A nanobody against a universal stress protein

A glutamate on a strand of the universal stress protein from an Acidimicrobiia bacterium offers its carboxylate to the tyrosines and an asparagine of the starting nanobody. Around it lie histidines, aspartates and a largely nonpolar stretch of helix. All structures and outcomes in this account are predictions from a model, and none has been tested by experiment.

Target sequence: MEGDAVATIVVGYTDTLEGEAALARAMDEAKLRGAHLEVVHSHKEGRGIDADEILHYNEVMANIDRRLDEAEIDHATHDYIQGQAPAEDIVACARITGAELIVIGLRNRTKTGKYLMGSVAQDVMLNAPCSVLAVRPADVPA

Starting nanobody: QVQLVESGGGLVQAGGSLRLSCAASGSISSYRYMGWYRQAPGKQRELVAAINRRGRIYYADSVKGRFTLSRDNAKNTVYLQMNSLKPEDTAVYYCNVYDSGQYWGQGTQVTVSS

Predicted complex (target, then binder):
């Protein structure tokens, strides 16, 4: 019996254009593979978050849960871990779950016109226990 | 701060069964991942099984079909049912929580004799 294993995909999400592109692509991959999706919020800030940010964060995560439920994608969303580097969190989740794919977003272009890989994306690619799919917002359909 | 207390380890013959328990000081339904790691002498600590906050369970390939992880949210306890034990399952088993950091129990010895 081949191909009956349920795969896991980890997506690093931020409330940005590149984060939405990563989520949209991860949803497509999950549907194509029949995979379970673990959503890790890959917030870049090294600062603590205040009460208003927590409320916004909770609203964003609830929205993601609803969107994934409506798409009938098996999933879990995960809260932001204050004080932990986002790349470490993404990689830890991939290791714990045995994920076959990590999906992350890349900013489309800088003001200088170059594609810039941020520190989170670099660290994920260097430390990932599996394949990494990097997604740019310009490839998301209108 | 999360405190974890393991129990249920011991000596068992190959083919036998053991059930490990881990009681947590906090509400386990909110932890991102909770489960078990093990470390045999001379080897690196390895994941055995973990459960996420939505109840999905992940197993190491070496234990799939033989070990079952479960959780009782009312008791703040996870259980590892270990069936068809082999000598290579001999290790110290550690309860683990991954959430706002990593938290570890003291470990409980499981020894499987041939």
């Amino acid at each position: 019996m081949e191909g009956d294993a349920v795969a896991t995909i980890v997506v690093g999400y931020t409330d940005t254009l590149e984060g939405e592109a990563a989520l949209a692509r991860a949803m497509d991959e999950a549907k194509l593979r029949g995979a379970h999706l673990e959503v890790v919020h890959s917030h870049k800030e090294g600062r603590g978050i205040d009460a208003d940010e927590i409320l916004h964060y909770n609203e964003v995560m609830a929205n993601i849960d609803r969107r994934l439920d409506e798409a009938e994608i098996d999933h879990a969303t995960h809260d932001y871990i204050q004080g932990q580097a986002p790349a470490e969190d993404i990689v830890a989740c991939a290791r714990i779950t045995g994920a076959e794919l990590i999906v992350i977003g890349l900013r489309n272009r800088t003001k200088t016109g170059k594609y810039l890989m941020g520190s989170v994306a670099q660290d994920v690619m260097l430390n990932a226990p599996c394949s990494v799919l990097a997604v740019r917002p310009a490839d998301v359909p209108a | 701060q999360v405190q974890l207390v393991e129990s249920g380890g011991g000596l068992v013959q190959a083919g036998g069964s053991l059930r490990l328990s881990c009681a947590a000081s906090g509400s386990i339904s909110s932890y991102r991942y909770m489960g078990w790691y093990r470390q045999a002498p001379g080897k690196q600590r390895e994941l055995v099984a973990a459960i996420n906050r939505r109840g999905r369970i992940y197993y190491a390939d070496s234990v799939k079909g033989r070990f079952t992880l479960s959780r009782d949210n009312a008791k703040n306890t996870v259980y590892l049912q270990m069936n068809s034990l082999k000598p290579e399952d001999t290790a110290v088993y550690y309860c683990n929580v991954y959430d706002s950091g990593q938290y570890w129990g003291q470990g409980t010895q499981v020894t499987v004799s041939s």

Numbering runs sequentially along each chain and follows no antibody scheme. The glutamate is target E38, and its partners are binder Y33 in CDR1 and N52 and Y58 in CDR2. Binder arginines reach the surrounding aspartates, while Y98 in CDR3 and framework L47 rest on target I96. Each design makes substitutions in the baseline, the best nanobody so far, which is initially the starting sequence.

The first design combines N52->L and Y98->D. Binder N52 hydrogen-bonds to target E38, while Y98 bonds to target Q84 and D89 and covers A92 and I96. With both applied, predicted binding is greatly reduced. No reliable pose emerges. Leucine cannot bond to the glutamate, and aspartate brings negative charge toward D89, so either could be responsible.

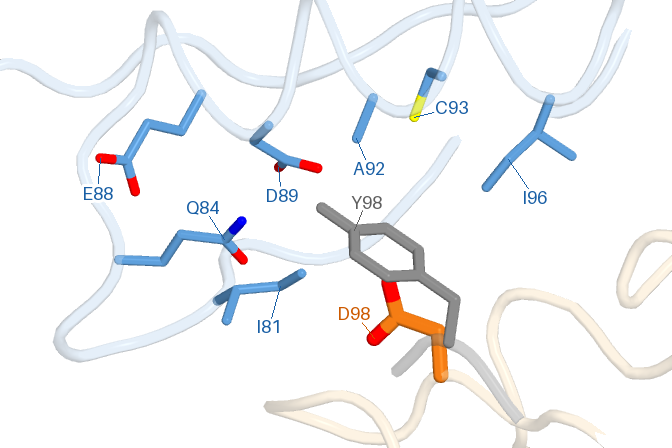
Y98->D overlaid on the baseline pose, with the old side chain gray, the new one orange, and target residues including Q84, D89 and I96 blue. These views use one predicted model apiece and draw its polar contacts as dashes; the description keeps to bonds found in a majority of the models.

The next design pairs R32->Y with Y98->H. Binder R32 lies against target H78 and I81, bonds to the D79 backbone and forms a salt bridge with D89, also a partner of Y98. Relative to the baseline, the pair sharply lowers predicted affinity. The model cannot place the binder with confidence, perhaps because both links to D89 are disturbed together.

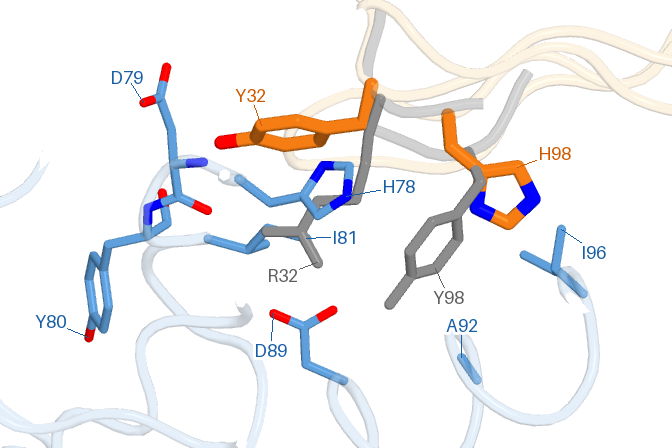
R32->Y and Y98->H overlaid on the baseline pose near target H78, D89 and I96.

Binder R56 forms a salt bridge with target D74 and leans on V6 and H36, whereas D99 only grazes target I81. Should R56->N and D99->S be made, recognition is expected to deteriorate severely. No dependable complex results. The arginine is the likelier loss, since asparagine has neither its reach nor its charge.

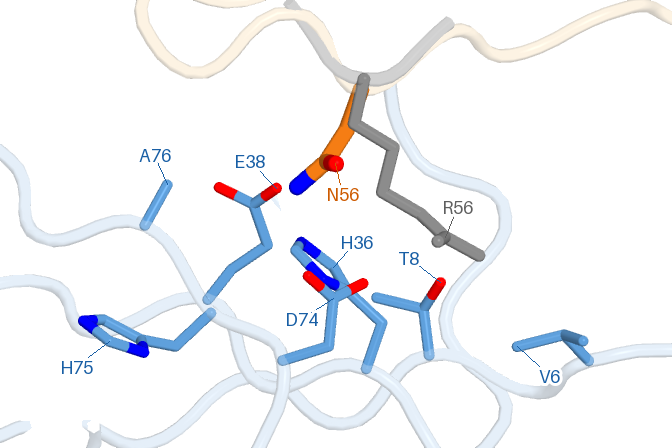
R56->N overlaid on the baseline pose near target V6, H36 and D74.

R53->G and Y58->R both fall in CDR2. Binder R53 bonds to the backbone of target T77, and Y58 bonds to target H36 and E38 while resting on T97. With these applied, modelled binding is much weaker, and the pose is uncertain. Glycine may loosen the loop, and a flexible arginine may substitute poorly for a hydroxyl held on a rigid ring.

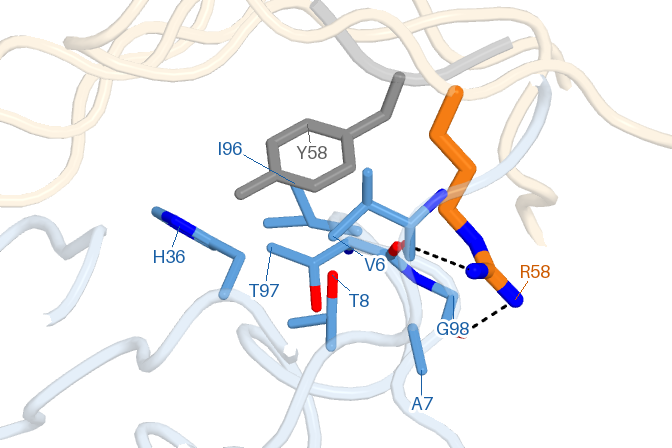
Y58->R beside target H36, I96 and T97.

R54->Y and R56->Y exchange arginines for aromatic rings. Binder R54 pairs with target D65, bonds to H75 and touches A76, while R56 pairs with target D74. These substitutions take computed affinity far below the baseline and leave no settled pose. Tyrosine cannot form either salt bridge, which suggests that this acidic edge prefers positive partners.

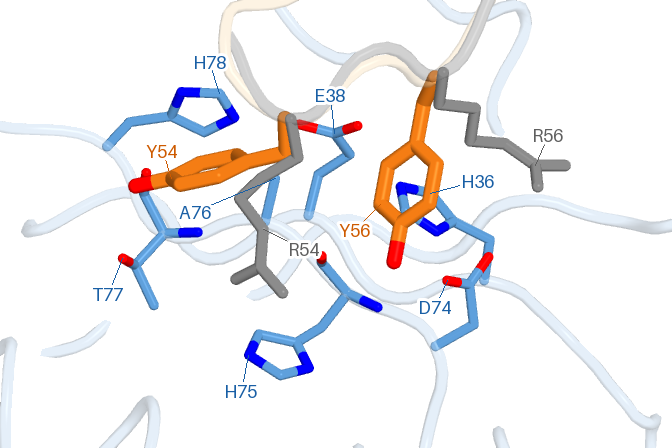
R54->Y and R56->Y overlaid on the baseline pose near target H36, D74 and H75.

Binder Y33 bonds to target E38 and lies against C93, I96 and T97, sharing that helix with Y98. Should Y33->F and Y98->L be made, predicted recognition will deteriorate greatly. The binder finds no convincing position. Both replacements are hydrophobic but lack a hydroxyl, so lost hydrogen bonding is a plausible cause.

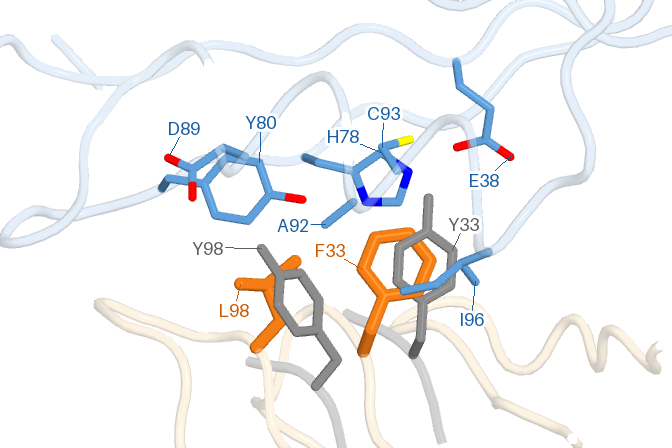
Y33->F and Y98->L beside target E38, D89 and I96.

R32->K and R53->Y replace the arginines that reach target D89 and the T77 backbone, respectively. With both applied, predicted binding is roughly maintained, and the starting sequence remains the baseline. K32 gives up the bonds to target D89 and D79 and lies against H78 and Y80. Y53 keeps the backbone bond, adds another to T77 and spreads over A76 to H78. Binder Y33 gains contact with target H78, as Y98 does with target Y80, but R54 loses its bridge to target D65. Gains and losses seem to cancel.

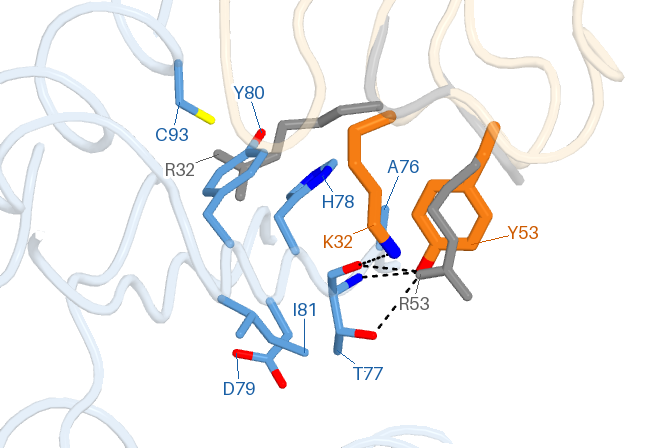
R32->K and R53->Y beside target T77, H78 and Y80.

Another design joins R32->N to Y58->E, replacing the arginine at target D89 and the tyrosine at target H36 and E38. Against the baseline, this lowers expected affinity steeply, with no trustworthy pose. A new carboxylate near E38 would probably be repelled, though this design cannot apportion the loss.

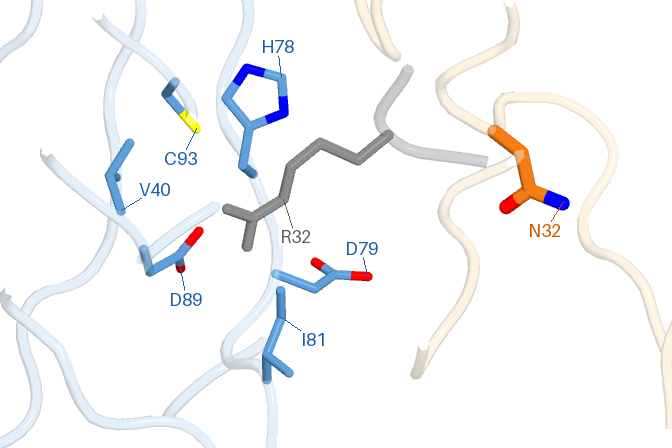
R32->N overlaid on the baseline pose near target H78, D79 and D89.

R32->K and Y58->L alter the same positions and their contacts. Should they be made, recognition is predicted to deteriorate badly, and no clear binding mode remains. Because K32 is tolerated alongside Y53, suspicion falls on L58, which cannot hydrogen-bond to target H36 or E38.

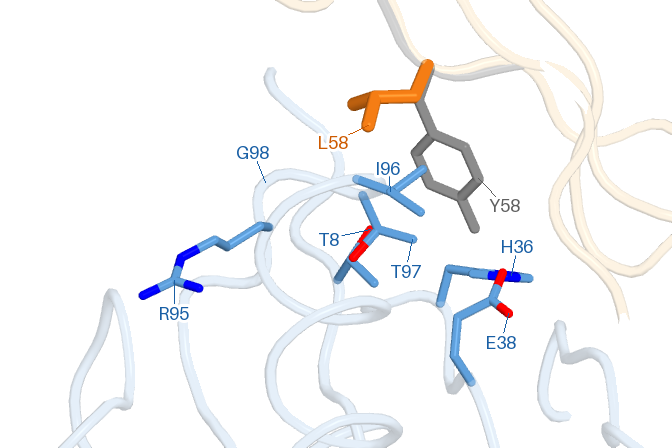
Y58->L overlaid on the baseline pose near target H36, E38 and T97.

Y33->F and Y98->I return to the tyrosines that cover target I96 and bond to E38 and D89, respectively. With these applied, computed binding is heavily reduced and the pose unresolved. Isoleucine thus fares much as leucine does, although the shared F33 could account for both results.

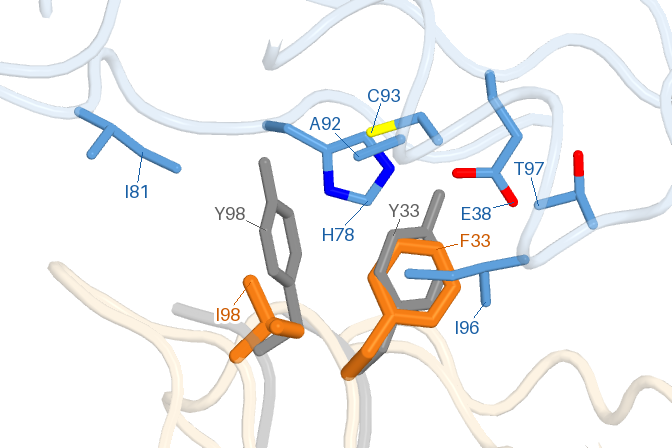
Y33->F and Y98->I overlaid on the baseline pose near target E38, A92 and I96.

N52->S and R56->G shrink the binder's partners for target E38 and D74. The pair lowers predicted affinity far beneath the baseline, and the model settles on no arrangement. Serine may be too short to reach the glutamate, and glycine offers nothing to the aspartate.

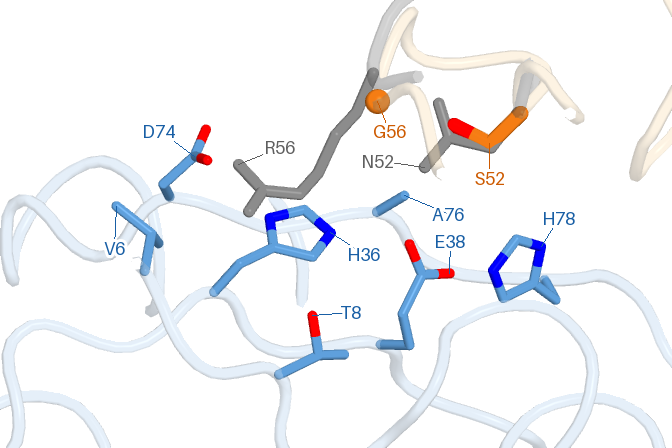
N52->S and R56->G overlaid on the baseline pose near target H36, E38 and D74.

R32->N and R53->K change the residues that meet target H78, D79, I81 and D89 on one side and the T77 backbone on the other. Should both be made, predicted recognition will improve greatly, and this design becomes the baseline. N32 hydrogen-bonds to target H78 and nestles against it and Y80, while K53 preserves the backbone bond. Binder Y33 now bonds to and rests on target H78, and Y98 reaches target Y80.

Those tyrosine contacts also appear with K32 and Y53, so they are not the whole explanation. The advantage may lie in the asparagine's bond to H78 and the survival of the bridge from binder R54 to target D65, but neither substitution is tested alone. The earlier loss with N32 now points more strongly to its companion, E58.

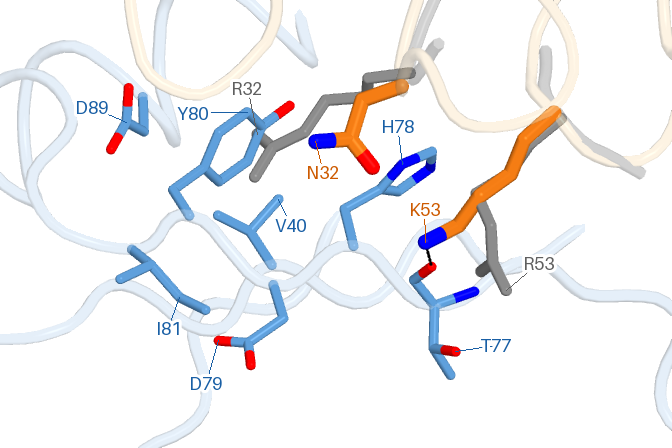
R32->N and R53->K beside target T77, H78 and Y80.

In CDR3, D99->L and G101->R replace residues that merely brush the target, the former at Y80 and the latter at G83 and Q84. With both applied, binding is expected to stay about level, and neither is kept. L99 remains marginal, near target D79 and Y80, while R101 lies against Q84. Binder R54 gains a bond to target H75 as S100 loses one to the target I81 backbone, apparently an even trade.

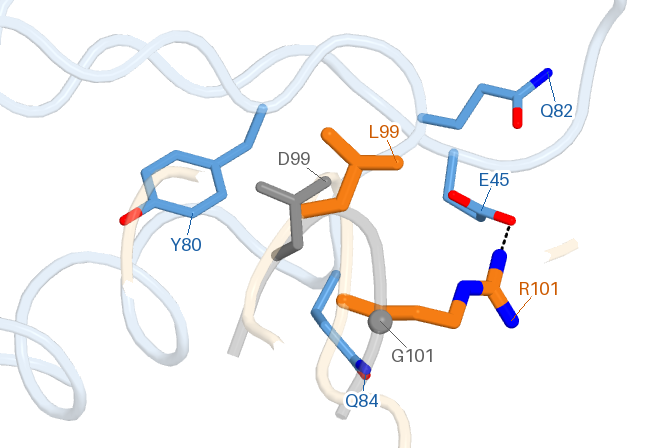
D99->L and G101->R beside target Y80, Q82 and Q84.

Binder Y59 has no lasting contact with the target, while S100 bonds to the backbone of target I81. Compared with the baseline, Y59->V and S100->V lower modelled affinity by a wide margin. V59 also stays out of contact, V100 only skims target Q82, and binder Y98 no longer rests against target D89. The missing serine hydroxyl may matter, but the preceding design loses that bond at little net cost. Valine's branching, or an indirect effect of position 59, may contribute.

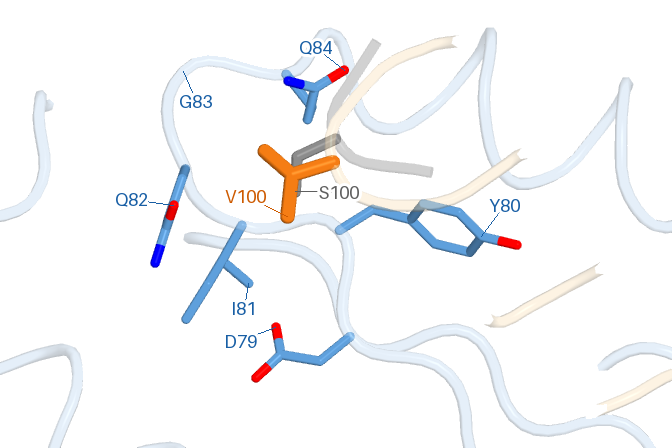
S100->V beside target Y80, I81 and Q82.

D99->S and S100->D swap neighbors, one lightly touching target Y80 and the other bonded to the I81 backbone. Should the swap be made, recognition is predicted to improve, and both substitutions join the baseline. S99 stays peripheral, but D100 fits against target Y80, I81 and Q82 and bonds to the backbones of I81 and Q82. Binder R54 gains the bond to target H75, while Y98 loses its packing against target D89. A carboxylate readily accepts hydrogen bonds from backbone amides, which probably explains why negative charge suits this loop of an acidic target.

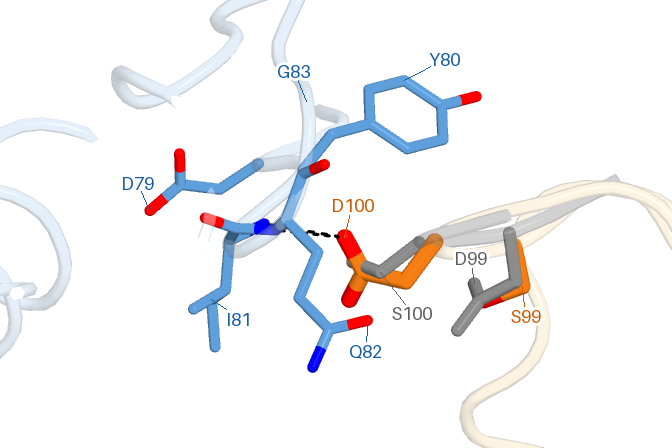
D99->S and S100->D beside target Y80, I81 and Q82.

In this baseline, binder N52 still bonds to target E38, and R56 meets target H36 and D74. With N52->T and R56->N applied, predicted binding is drastically reduced, and no credible pose is found. Polarity alone seems insufficient here: threonine has a different geometry from asparagine, and N56 cannot form the salt bridge.

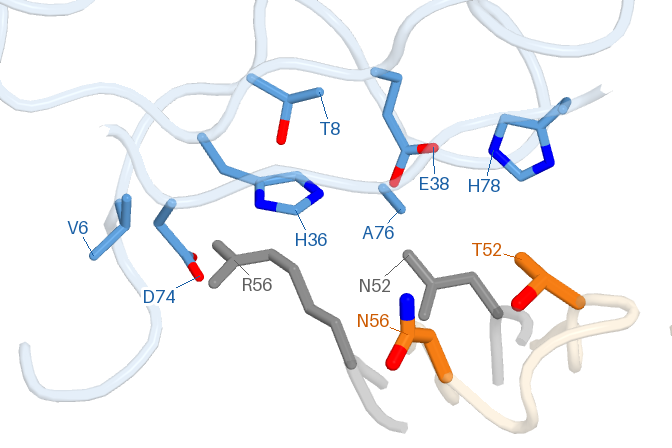
N52->T and R56->N overlaid on the baseline pose near target H36, E38 and D74.

Y58->H changes the tyrosine bonded to target H36 and E38, and S99->D restores aspartate at the fringe of target Y80. Relative to the baseline, the pair lowers computed affinity. H58 loses both bonds, instead bonding to the target T97 backbone and touching T97 and G98, while D99 remains marginal. Binder R56 gains a bond to target T8, and R54 loses its bond to target H75. Histidine is probably too short to reach E38, though adjacent aspartates at 99 and 100 may also carry a cost.

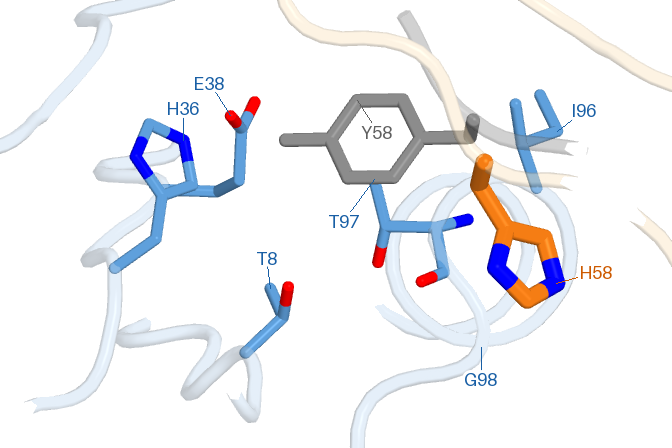
Y58->H beside target H36, E38 and T97.

Binder N32 sits against target H78 and Y80, and R56 bridges to target D74. Should N32->H and R56->T be made, recognition is expected to deteriorate sharply, leaving the pose undetermined. Histidine may crowd its site, and threonine forfeits the salt bridge.

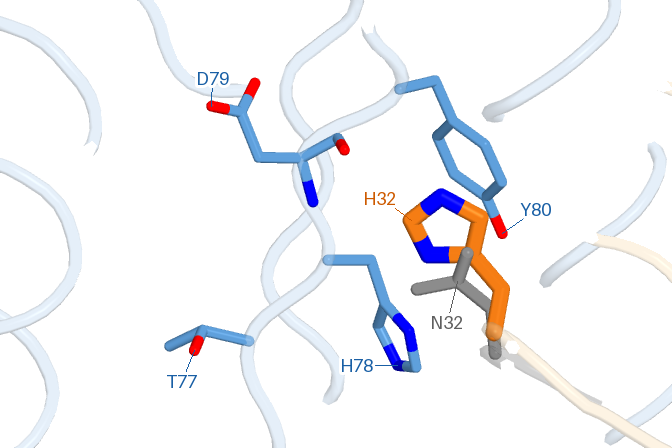
N32->H overlaid on the baseline pose near target H78 and Y80.

The best design overall carries R32->N, R53->K, D99->S and S100->D. It has a confidently modelled interface and is predicted to bind far better than the starting nanobody.

Final nanobody: QVQLVESGGGLVQAGGSLRLSCAASGSISSYNYMGWYRQAPGKQRELVAAINKRGRIYYADSVKGRFTLSRDNAKNTVYLQMNSLKPEDTAVYYCNVYSDGQYWGQGTQVTVSS

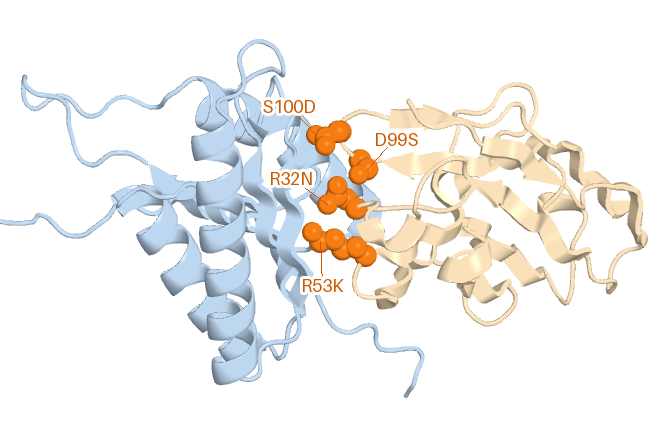
The whole final complex, with the target pale blue, the binder pale orange and the substituted side chains as orange spheres.

The predictions favor a binder that surrounds target E38 with neutral hydrogen-bond donors, namely Y33, N52 and Y58, and covers the helix at target I96 with Y33, L47 and Y98. They favor long, positive side chains at binder positions 54 and 56, facing target D65 and D74. They also favor a compact amide at 32 against target H78 and Y80, together with lysine at 53, and an aspartate at 100 against the backbone of target I81 and Q82, together with serine at 99. Binder positions 53, 99 and 101 appear comparatively tolerant.

The changes to avoid are removing the charge at 56, stripping hydroxyls from the interface tyrosines, replacing N52, and putting acidic residues at 58 or 98 or valine at 100. Every design that replaces Y33, N52, R54, R56, Y58 or Y98 is predicted to bind less well, although the substitutions always come in pairs, so each residue's share remains an inference.